Engineer: The target is a catechol 2,3-dioxygenase-like lactoylglutathione lyase family enzyme from Actinomycetospora: MTSTDSRPAFGGFHHVAVTASDVETSVAWYQRVFGMDRLPPRFPHHGPDAKGYATVLVEPETGMCLAVEHHPDNDGVPADELRCGVDHIAFAMVSRDAMDSWASWLDSLGIAHSGVVDATDPAPYSALVFRDPDNVQLELFHMDQG

The starting antibody Fv, numbered sequentially along each chain, is: VH: QVQLVQSGAEVKKPGESVKVSCKASGYTFTNLVIHWVRQAPGQGLEWMGWISPKFDMAQYNEKFKGRVTITADKSTSTAYMELSSLRSEDTAVYYCARGLVDIGYWGQGTTVTVSS VL: DIQMTQSPSSLSASVGDRVTITCKASQNIERVLAWYQQKPGKAPKLLISSLNILASGVPSRFSGSGSGTDFTLTISSLQPEDFATYFCQQYYSEVYTFGQGTKVEIK

Predicted starting complex, target first:
Amino acid sequence: MTSTDSRPAFGGFHHVAVTASDVETSVAWYQRVFGMDRLPPRFPHHGPDAKGYATVLVEPETGMCLAVEHHPDNDGVPADELRCGVDHIAFAMVSRDAMDSWASWLDSLGIAHSGVVDATDPAPYSALVFRDPDNVQLELFHMDQG
Amino acid sequence: QVQLVQSGAEVKKPGESVKVSCKASGYTFTNLVIHWVRQAPGQGLEWMGWISPKFDMAQYNEKFKGRVTITADKSTSTAYMELSSLRSEDTAVYYCARGLVDIGYWGQGTTVTVSS
Amino acid sequence: DIQMTQSPSSLSASVGDRVTITCKASQNIERVLAWYQQKPGKAPKLLISSLNILASGVPSRFSGSGSGTDFTLTISSLQPEDFATYFCQQYYSEVYTFGQGTKVEIK
């Protein structure tokens, strides 16, 4: 008799989803910031009492997939990482220089951000934090892998 | 920079088929949707359908009812629109477009003339 | 399919005029509407998406308004480069549809 003694394979993150109080505003914002395009169909939520839908965005170079979620019962309260849940979404930067280029890009869009922070403890890395239209924390992140 | 370059003008007879190509560059072709839109002379715009190579999805305007096929060749970064059983009212400029309601990159258009 | 009906089909105006173009949807499309500009021999250019969000590089004299089924494109002070044909388009449903167009001509 044989048994499985290891976890089945999987493909990593397929997509991330954010809830938006106004889907079209958030879609336009992610388009401006990341250059993402939408898939035409709305993706309904599943289950017998499910309401709302997702609009799916894809980034042209990386294939990064983001769902912008509409919930009719959403109360419009901004995201707050002090509540349990997803604290932030971090995006990989190809180099430390890319961090500076992105800071300038966000400035050109009039989007407030933390500026680039370079840390050494516990290891060298760089981070920049900003917010989507519903205050979801977004992070640009670079760590030198070698 | 993003470019969509379409095949050249075509003259066809009623009952024939036409296949228009749209070669994409400046982004990863497979990641994004390509739309097809046509415009008859002096007329408005008519959406024909779209394809997503990433998700293996396509959708068509029911007006064309089995006459249109939209395909993609990932190896050449090229989308195709084929329209069969051509009629004189299919005379139009055919456009491919990426990001139709987003950033909006359009091909130069392909004139298809259907005449007997 | 959701039908989009524009008014007027054409209009004549002078530089500096305020121009309004209307678009009516056959059913409620919320605010999921775009406006395009097209010049002769050219592909359409996106002006506005999501009712009132200007596309990059589009001058602020263009604005969109309305809701539900009734929508308006406004050009606050017409410029020489604005003589063109304008189309509304809904993308609320999976089957996108355009209005028939409004031609804006020199008076």

Analyst: Every structure and effect described here is computed, not measured.

Engineer: The first design has VH L32G + VL N52D. VH Leu32, in CDR-H1, lies against target Asp37, Val58 and Pro60, while VL Asn52 makes no lasting contact. What happens?

Analyst: The pair is predicted to be advantageous and becomes the reference. VH Gly32 only grazes target Asp37, but VH Val33 gains a backbone hydrogen bond to it. Removing bulk may let the loop settle closer. VL Asp52 still makes no lasting contact, though neither mutation is tested alone.

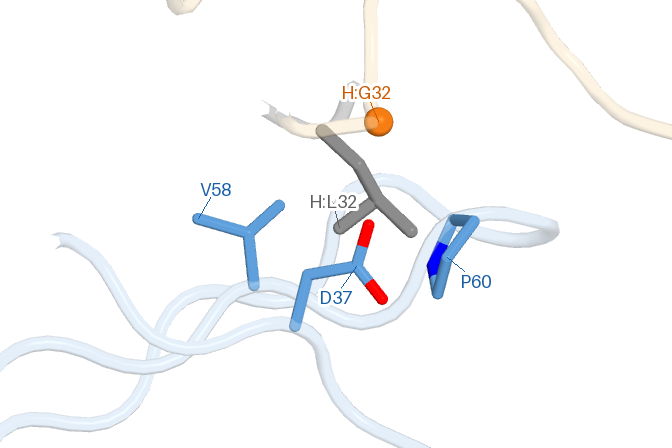
VH L32G beside target Asp37, Val58 and Pro60, with the old side chain gray, the new one orange and target residues blue. Here and below, any dashes link polar atoms that lie close in one sampled model; only those that persist from model to model count as bonds in the text.

Engineer: What about VH V33K + D102H? VH Val33 holds target Asp37, and VH Asp102, in CDR-H3, touches target Gln31 near that same acid.

Analyst: This is predicted to be damaging, and the pose changes. VH Lys33 has no stable partner, and VH His102 hydrogen-bonds to target Asp22. Losing the backbone bond may outweigh relieving the charge repulsion.

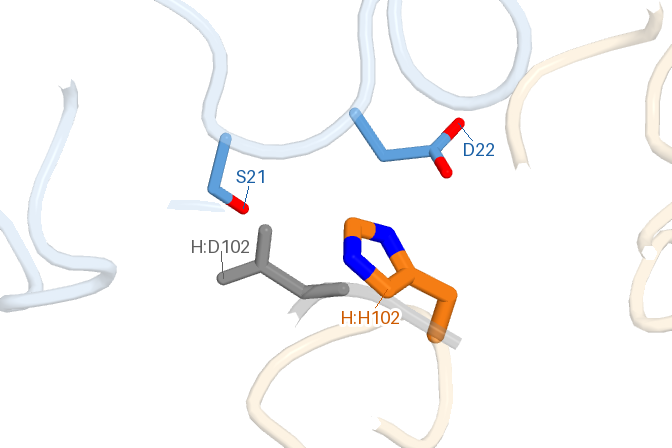
VH D102H with target Ser21 and Asp22, the old binder overlaid on the new pose.

Engineer: And VH N31R + VL Y91V + Y96L? VH Asn31 hydrogen-bonds to the target's Pro60 backbone and touches its Gly63. The CDR-L3 tyrosines, VL Tyr91 and Tyr96, meet target Arg38 and Pro40 respectively.

Analyst: The prediction is severely damaging. No reliable pose emerges, so the cause is unclear, but three contacting side chains change at once.

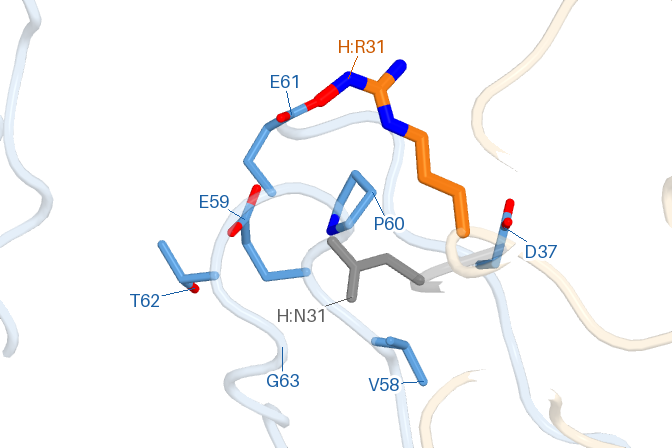
VH N31R with target Asp37 and the stretch from Val58 to Gly63.

Engineer: Next is VH P53F + G99L. VH Pro53, in CDR-H2, has no persistent contact, and VH Gly99, in CDR-H3, brushes target Asp37.

Analyst: These are predicted to be advantageous, giving a new reference. VH Phe53 makes no regular contact and VH Leu99 only skims target Gln31. However, VH Tyr27, Phe29 and Thr30 gain contacts with target Pro60 or Glu61, suggesting an indirect effect on loop shape.

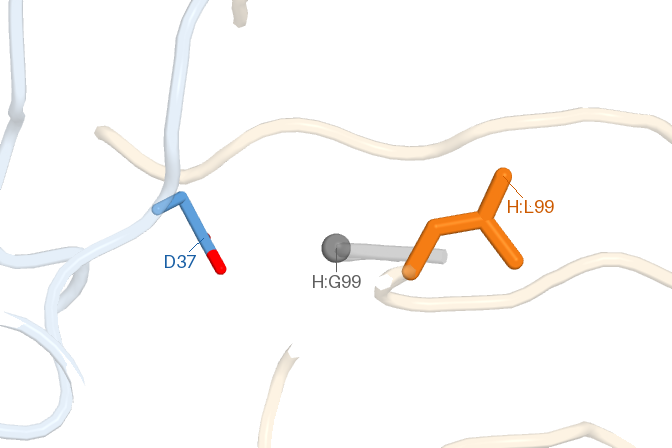
VH G99L near target Asp37.

Engineer: How does VH V33K + VL S50N fare? VH Val33 still holds target Asp37, and VL Ser50, in CDR-L2, just reaches target Glu24.

Analyst: It is predicted to be strongly damaging. VH Lys33 forms a salt bridge with target Asp37, and VL Asn50 meets target Ala28. Yet the backbone bond at VH position 33 disappears, as in the earlier lysine design, and CDR-H1 loses contacts with target Pro60 and Glu61. A salt bridge apparently cannot replace that close fit.

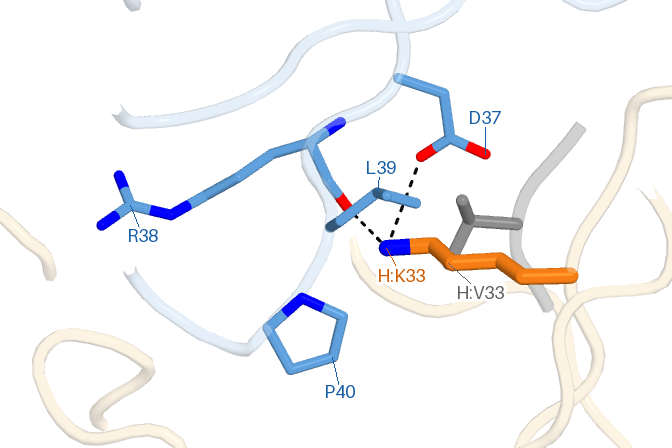
VH V33K with target Asp37, Arg38, Leu39 and Pro40.

Engineer: Consider VH T28Y + R98M + VL V32P. VH Thr28 grazes target Pro60 and Glu61, VH Arg98 salt-bridges to target Asp37 and bonds to the target's Gly35 backbone, and VL Val32 touches target Glu24.

Analyst: The trio is predicted to be advantageous and is now the reference. VH Tyr28 rests on target Pro60, VH Met98 gives up both polar links, and VL Pro32 still meets target Glu24. VH Phe55 and Met57 gain target Cys65 and Phe43 respectively. Broader nonpolar packing may compensate for the salt bridge, though no single mutation can be credited.

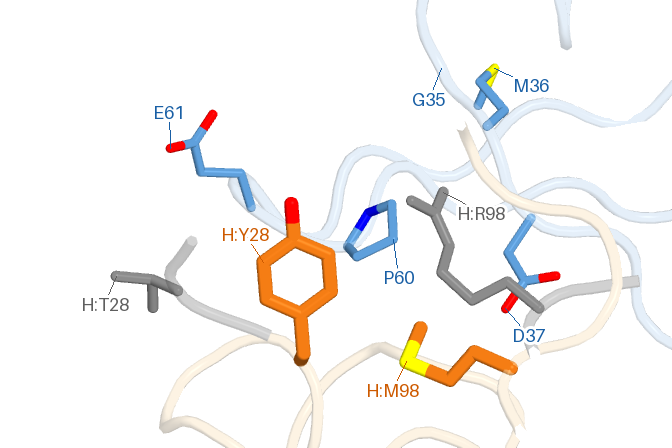
VH R98M and T28Y with target Gly35, Met36, Asp37, Pro60 and Glu61.

Engineer: What of VH F55Y + VL S93R? VH Phe55 sits against target Leu39, Val58 and Cys65, while VL Ser93 lightly touches target Pro40 and Arg42.

Analyst: Together they are predicted to be highly damaging. VH Tyr55 loses target Cys65, and VL Arg93 puts positive charge beside target Arg42. A hydroxyl on a hydrophobic patch and like-charge repulsion could each contribute.

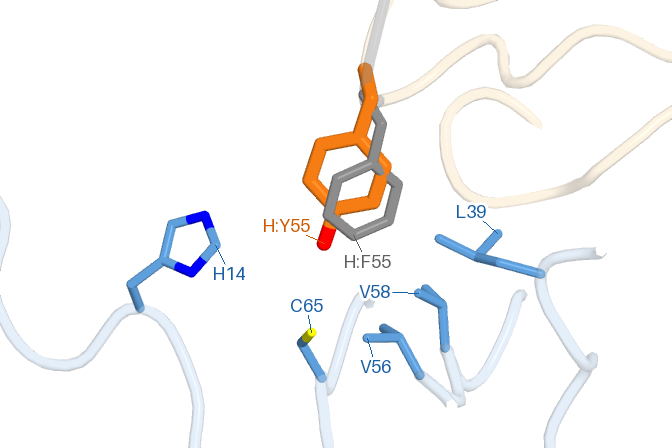
VH F55Y with target His14, Leu39, Val56, Val58 and Cys65.

Engineer: And VH F55Y + VL Y92F + Y96R? Besides that phenylalanine, this changes VL Tyr92, which packs against target Arg42 with a backbone bond, and VL Tyr96 on target Pro40.

Analyst: This too is predicted to be very damaging. VL Phe92 keeps its contacts, but VL Arg96 approaches target Arg38, another like charge. In both VH Tyr55 designs, that residue loses target Cys65 and VH Trp50 loses target Leu39. The hydroxyl is suspect, but each design also adds an arginine.

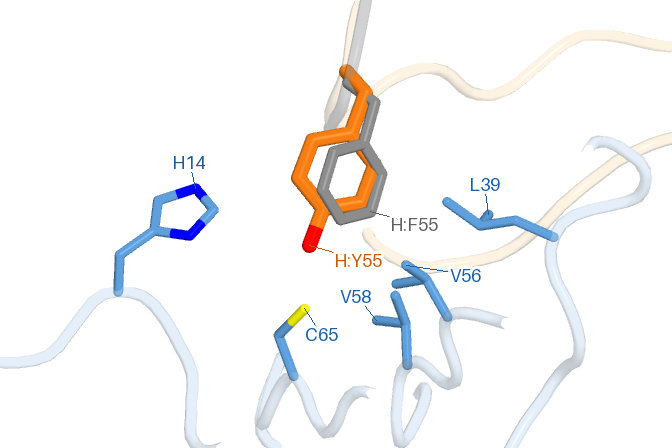
VH F55Y near target His14, Leu39, Val56, Val58 and Cys65.

Engineer: What follows from VH N31D + L100D? VH Asn31 bonds to the target's Pro60 backbone, and VH Leu100 grazes target Gln31.

Analyst: A heavily damaging effect is predicted, with no trustworthy pose. Aspartate lacks asparagine's side-chain hydrogen-bond donor, and two added acids may suit a surface bearing target Asp37 and Glu61 poorly.

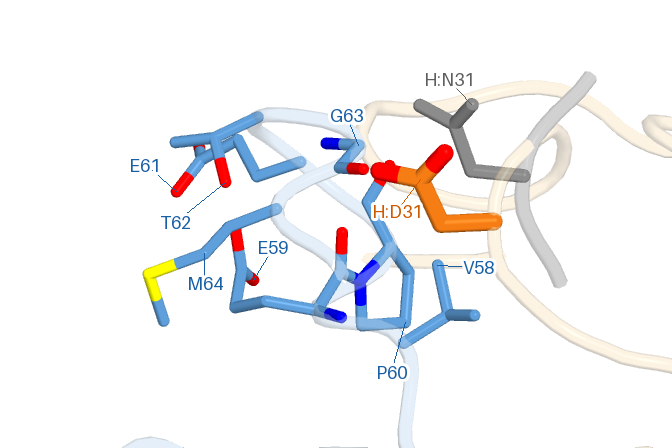
VH N31D overlaid on the earlier pose, with target Val58 through Met64.

Engineer: Take VH K54E + VL E30V + R31N. VH Lys54 touches target Val58 and bonds to the target's Gly63 backbone. Both CDR-L1 residues contact target Glu24, with VL Glu30 also near target Asp22.

Analyst: The combination is predicted to be sharply damaging. VL Val30 and Asn31 still touch target Glu24, but VH Glu54 loses the hydrogen bond, probably because it cannot donate one. Removing the VL Glu30 repulsion does not rescue the design.

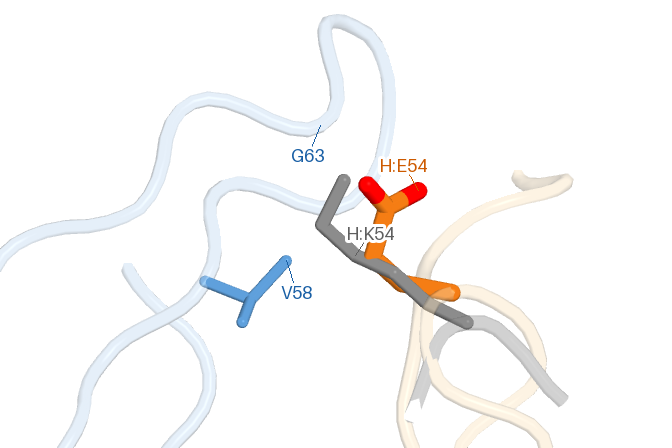
VH K54E with target Val58 and Gly63.

Engineer: How about VH Y27L + V33Y + H35F? VH Tyr27 hydrogen-bonds to target Glu61, VH Val33 contacts target Asp37 and Leu39, and VH His35 skims target Pro40.

Analyst: They are predicted to be deeply damaging. VH Leu27 loses target Glu61 and VH Phe35 has no consistent contact. VH Tyr33 reaches target Pro40 but loses the backbone bond, as lysine did, so large side chains may not fit there.

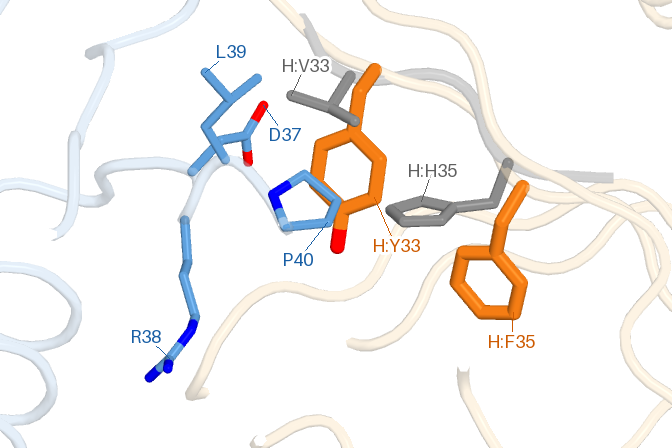
VH V33Y and H35F with target Asp37, Arg38, Leu39 and Pro40.

Engineer: And VH N31S + VL Y91I + Y96F, replacing the residues on target Pro60, Arg38 and Pro40 respectively?

Analyst: Again the prediction is severely damaging. VH Ser31 loses the hydrogen bond, perhaps being too short, and VL Ile91 scarcely reaches target Arg38, where a broad ring probably fits better. VL Phe96 retains target Pro40.

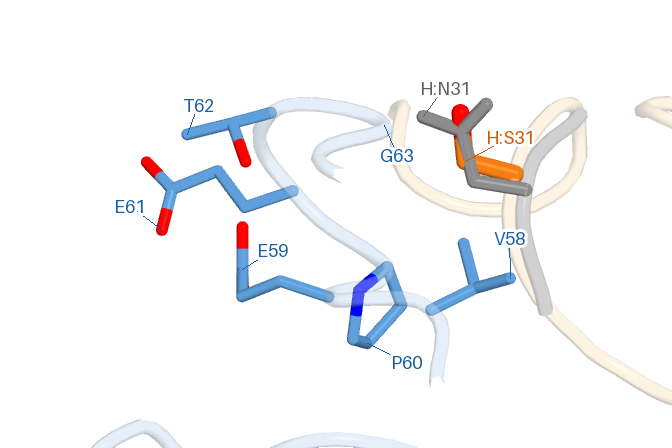
VH N31S with target Val58 through Gly63.

Engineer: What does VH G32R + VL E30F + S93T do? VH Gly32 brushes target Asp37, VL Glu30 contacts target Glu24, and VL Ser93 grazes target Pro40 and Arg42.

Analyst: It is predicted to be strongly damaging. VL Phe30 and Thr93 make only faint contact. VH Arg32 salt-bridges to target Asp37, but VH Val33 loses its hold on that residue, consistent with the loop needing little bulk here.

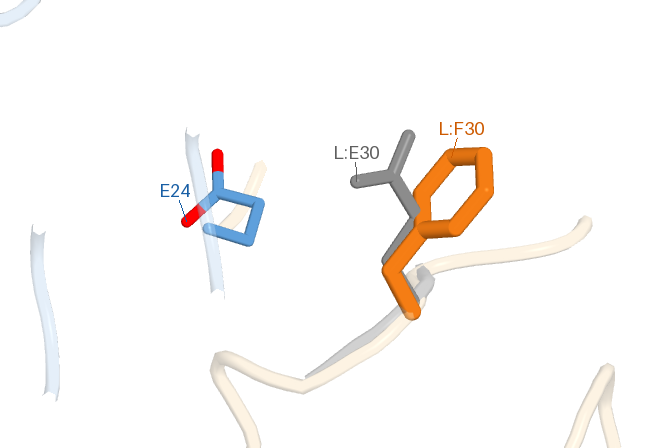
VL E30F beside target Glu24.

Engineer: And VH Y27I + L100H? VH Tyr27 bonds to target Glu61, and VH Leu100 skims target Gln31.

Analyst: The pair is predicted to be tolerated, with essentially no change, so the reference stays. VH Ile27 packs against target Glu61 without the hydrogen bond, which therefore seems dispensable. VH His100 only brushes target Gln31 and Met36.

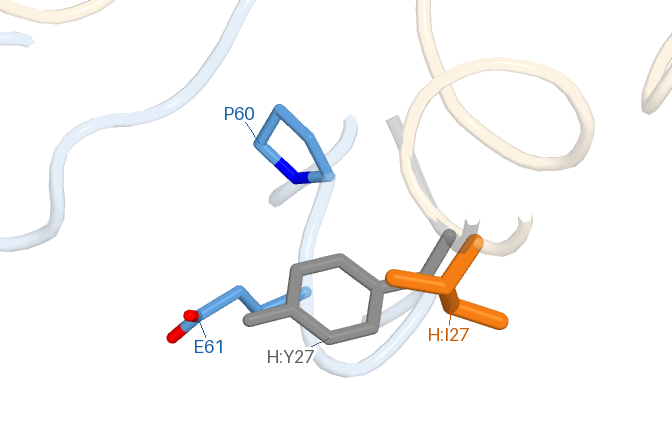
VH Y27I with target Pro60 and Glu61.

Engineer: Which design is best overall?

Analyst: The one carrying VH T28Y + L32G + P53F + R98M + G99L and VL V32P + N52D. It is predicted to be greatly advantageous over the start, with a confidently modelled interface: VH: QVQLVQSGAEVKKPGESVKVSCKASGYYFTNGVIHWVRQAPGQGLEWMGWISFKFDMAQYNEKFKGRVTITADKSTSTAYMELSSLRSEDTAVYYCAMLLVDIGYWGQGTTVTVSS VL: DIQMTQSPSSLSASVGDRVTITCKASQNIERPLAWYQQKPGKAPKLLISSLDILASGVPSRFSGSGSGTDFTLTISSLQPEDFATYFCQQYYSEVYTFGQGTKVEIK

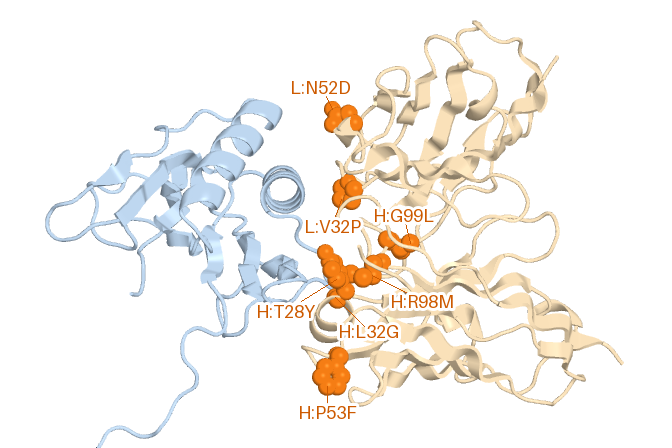
The final complex, with the target pale blue, the binder pale orange and mutated side chains as orange spheres.

Engineer: What does this target want from a binder?

Analyst: The predictions favor close packing and hydrogen bonds involving the backbone, although mutations always come in groups, so individual preferences are inferred. Around target Asp37, they favor tiny VH Gly32 and compact VH Val33. The target's Pro60 to Gly63 loop suits a ring at VH Tyr28 and donors at VH Asn31 and Lys54. Its hydrophobic Leu39, Val58 and Cys65 suit VH Phe55, with VH Trp50 alongside. Aromatics at VL positions 91, 92 and 96 cover target Arg38, Arg42 and Pro40.

They disfavor bulk at VH positions 32 and 33, even for a salt bridge, along with acids replacing those donors, a hydroxyl at VH position 55, and CDR-L3 arginines beside the target's own.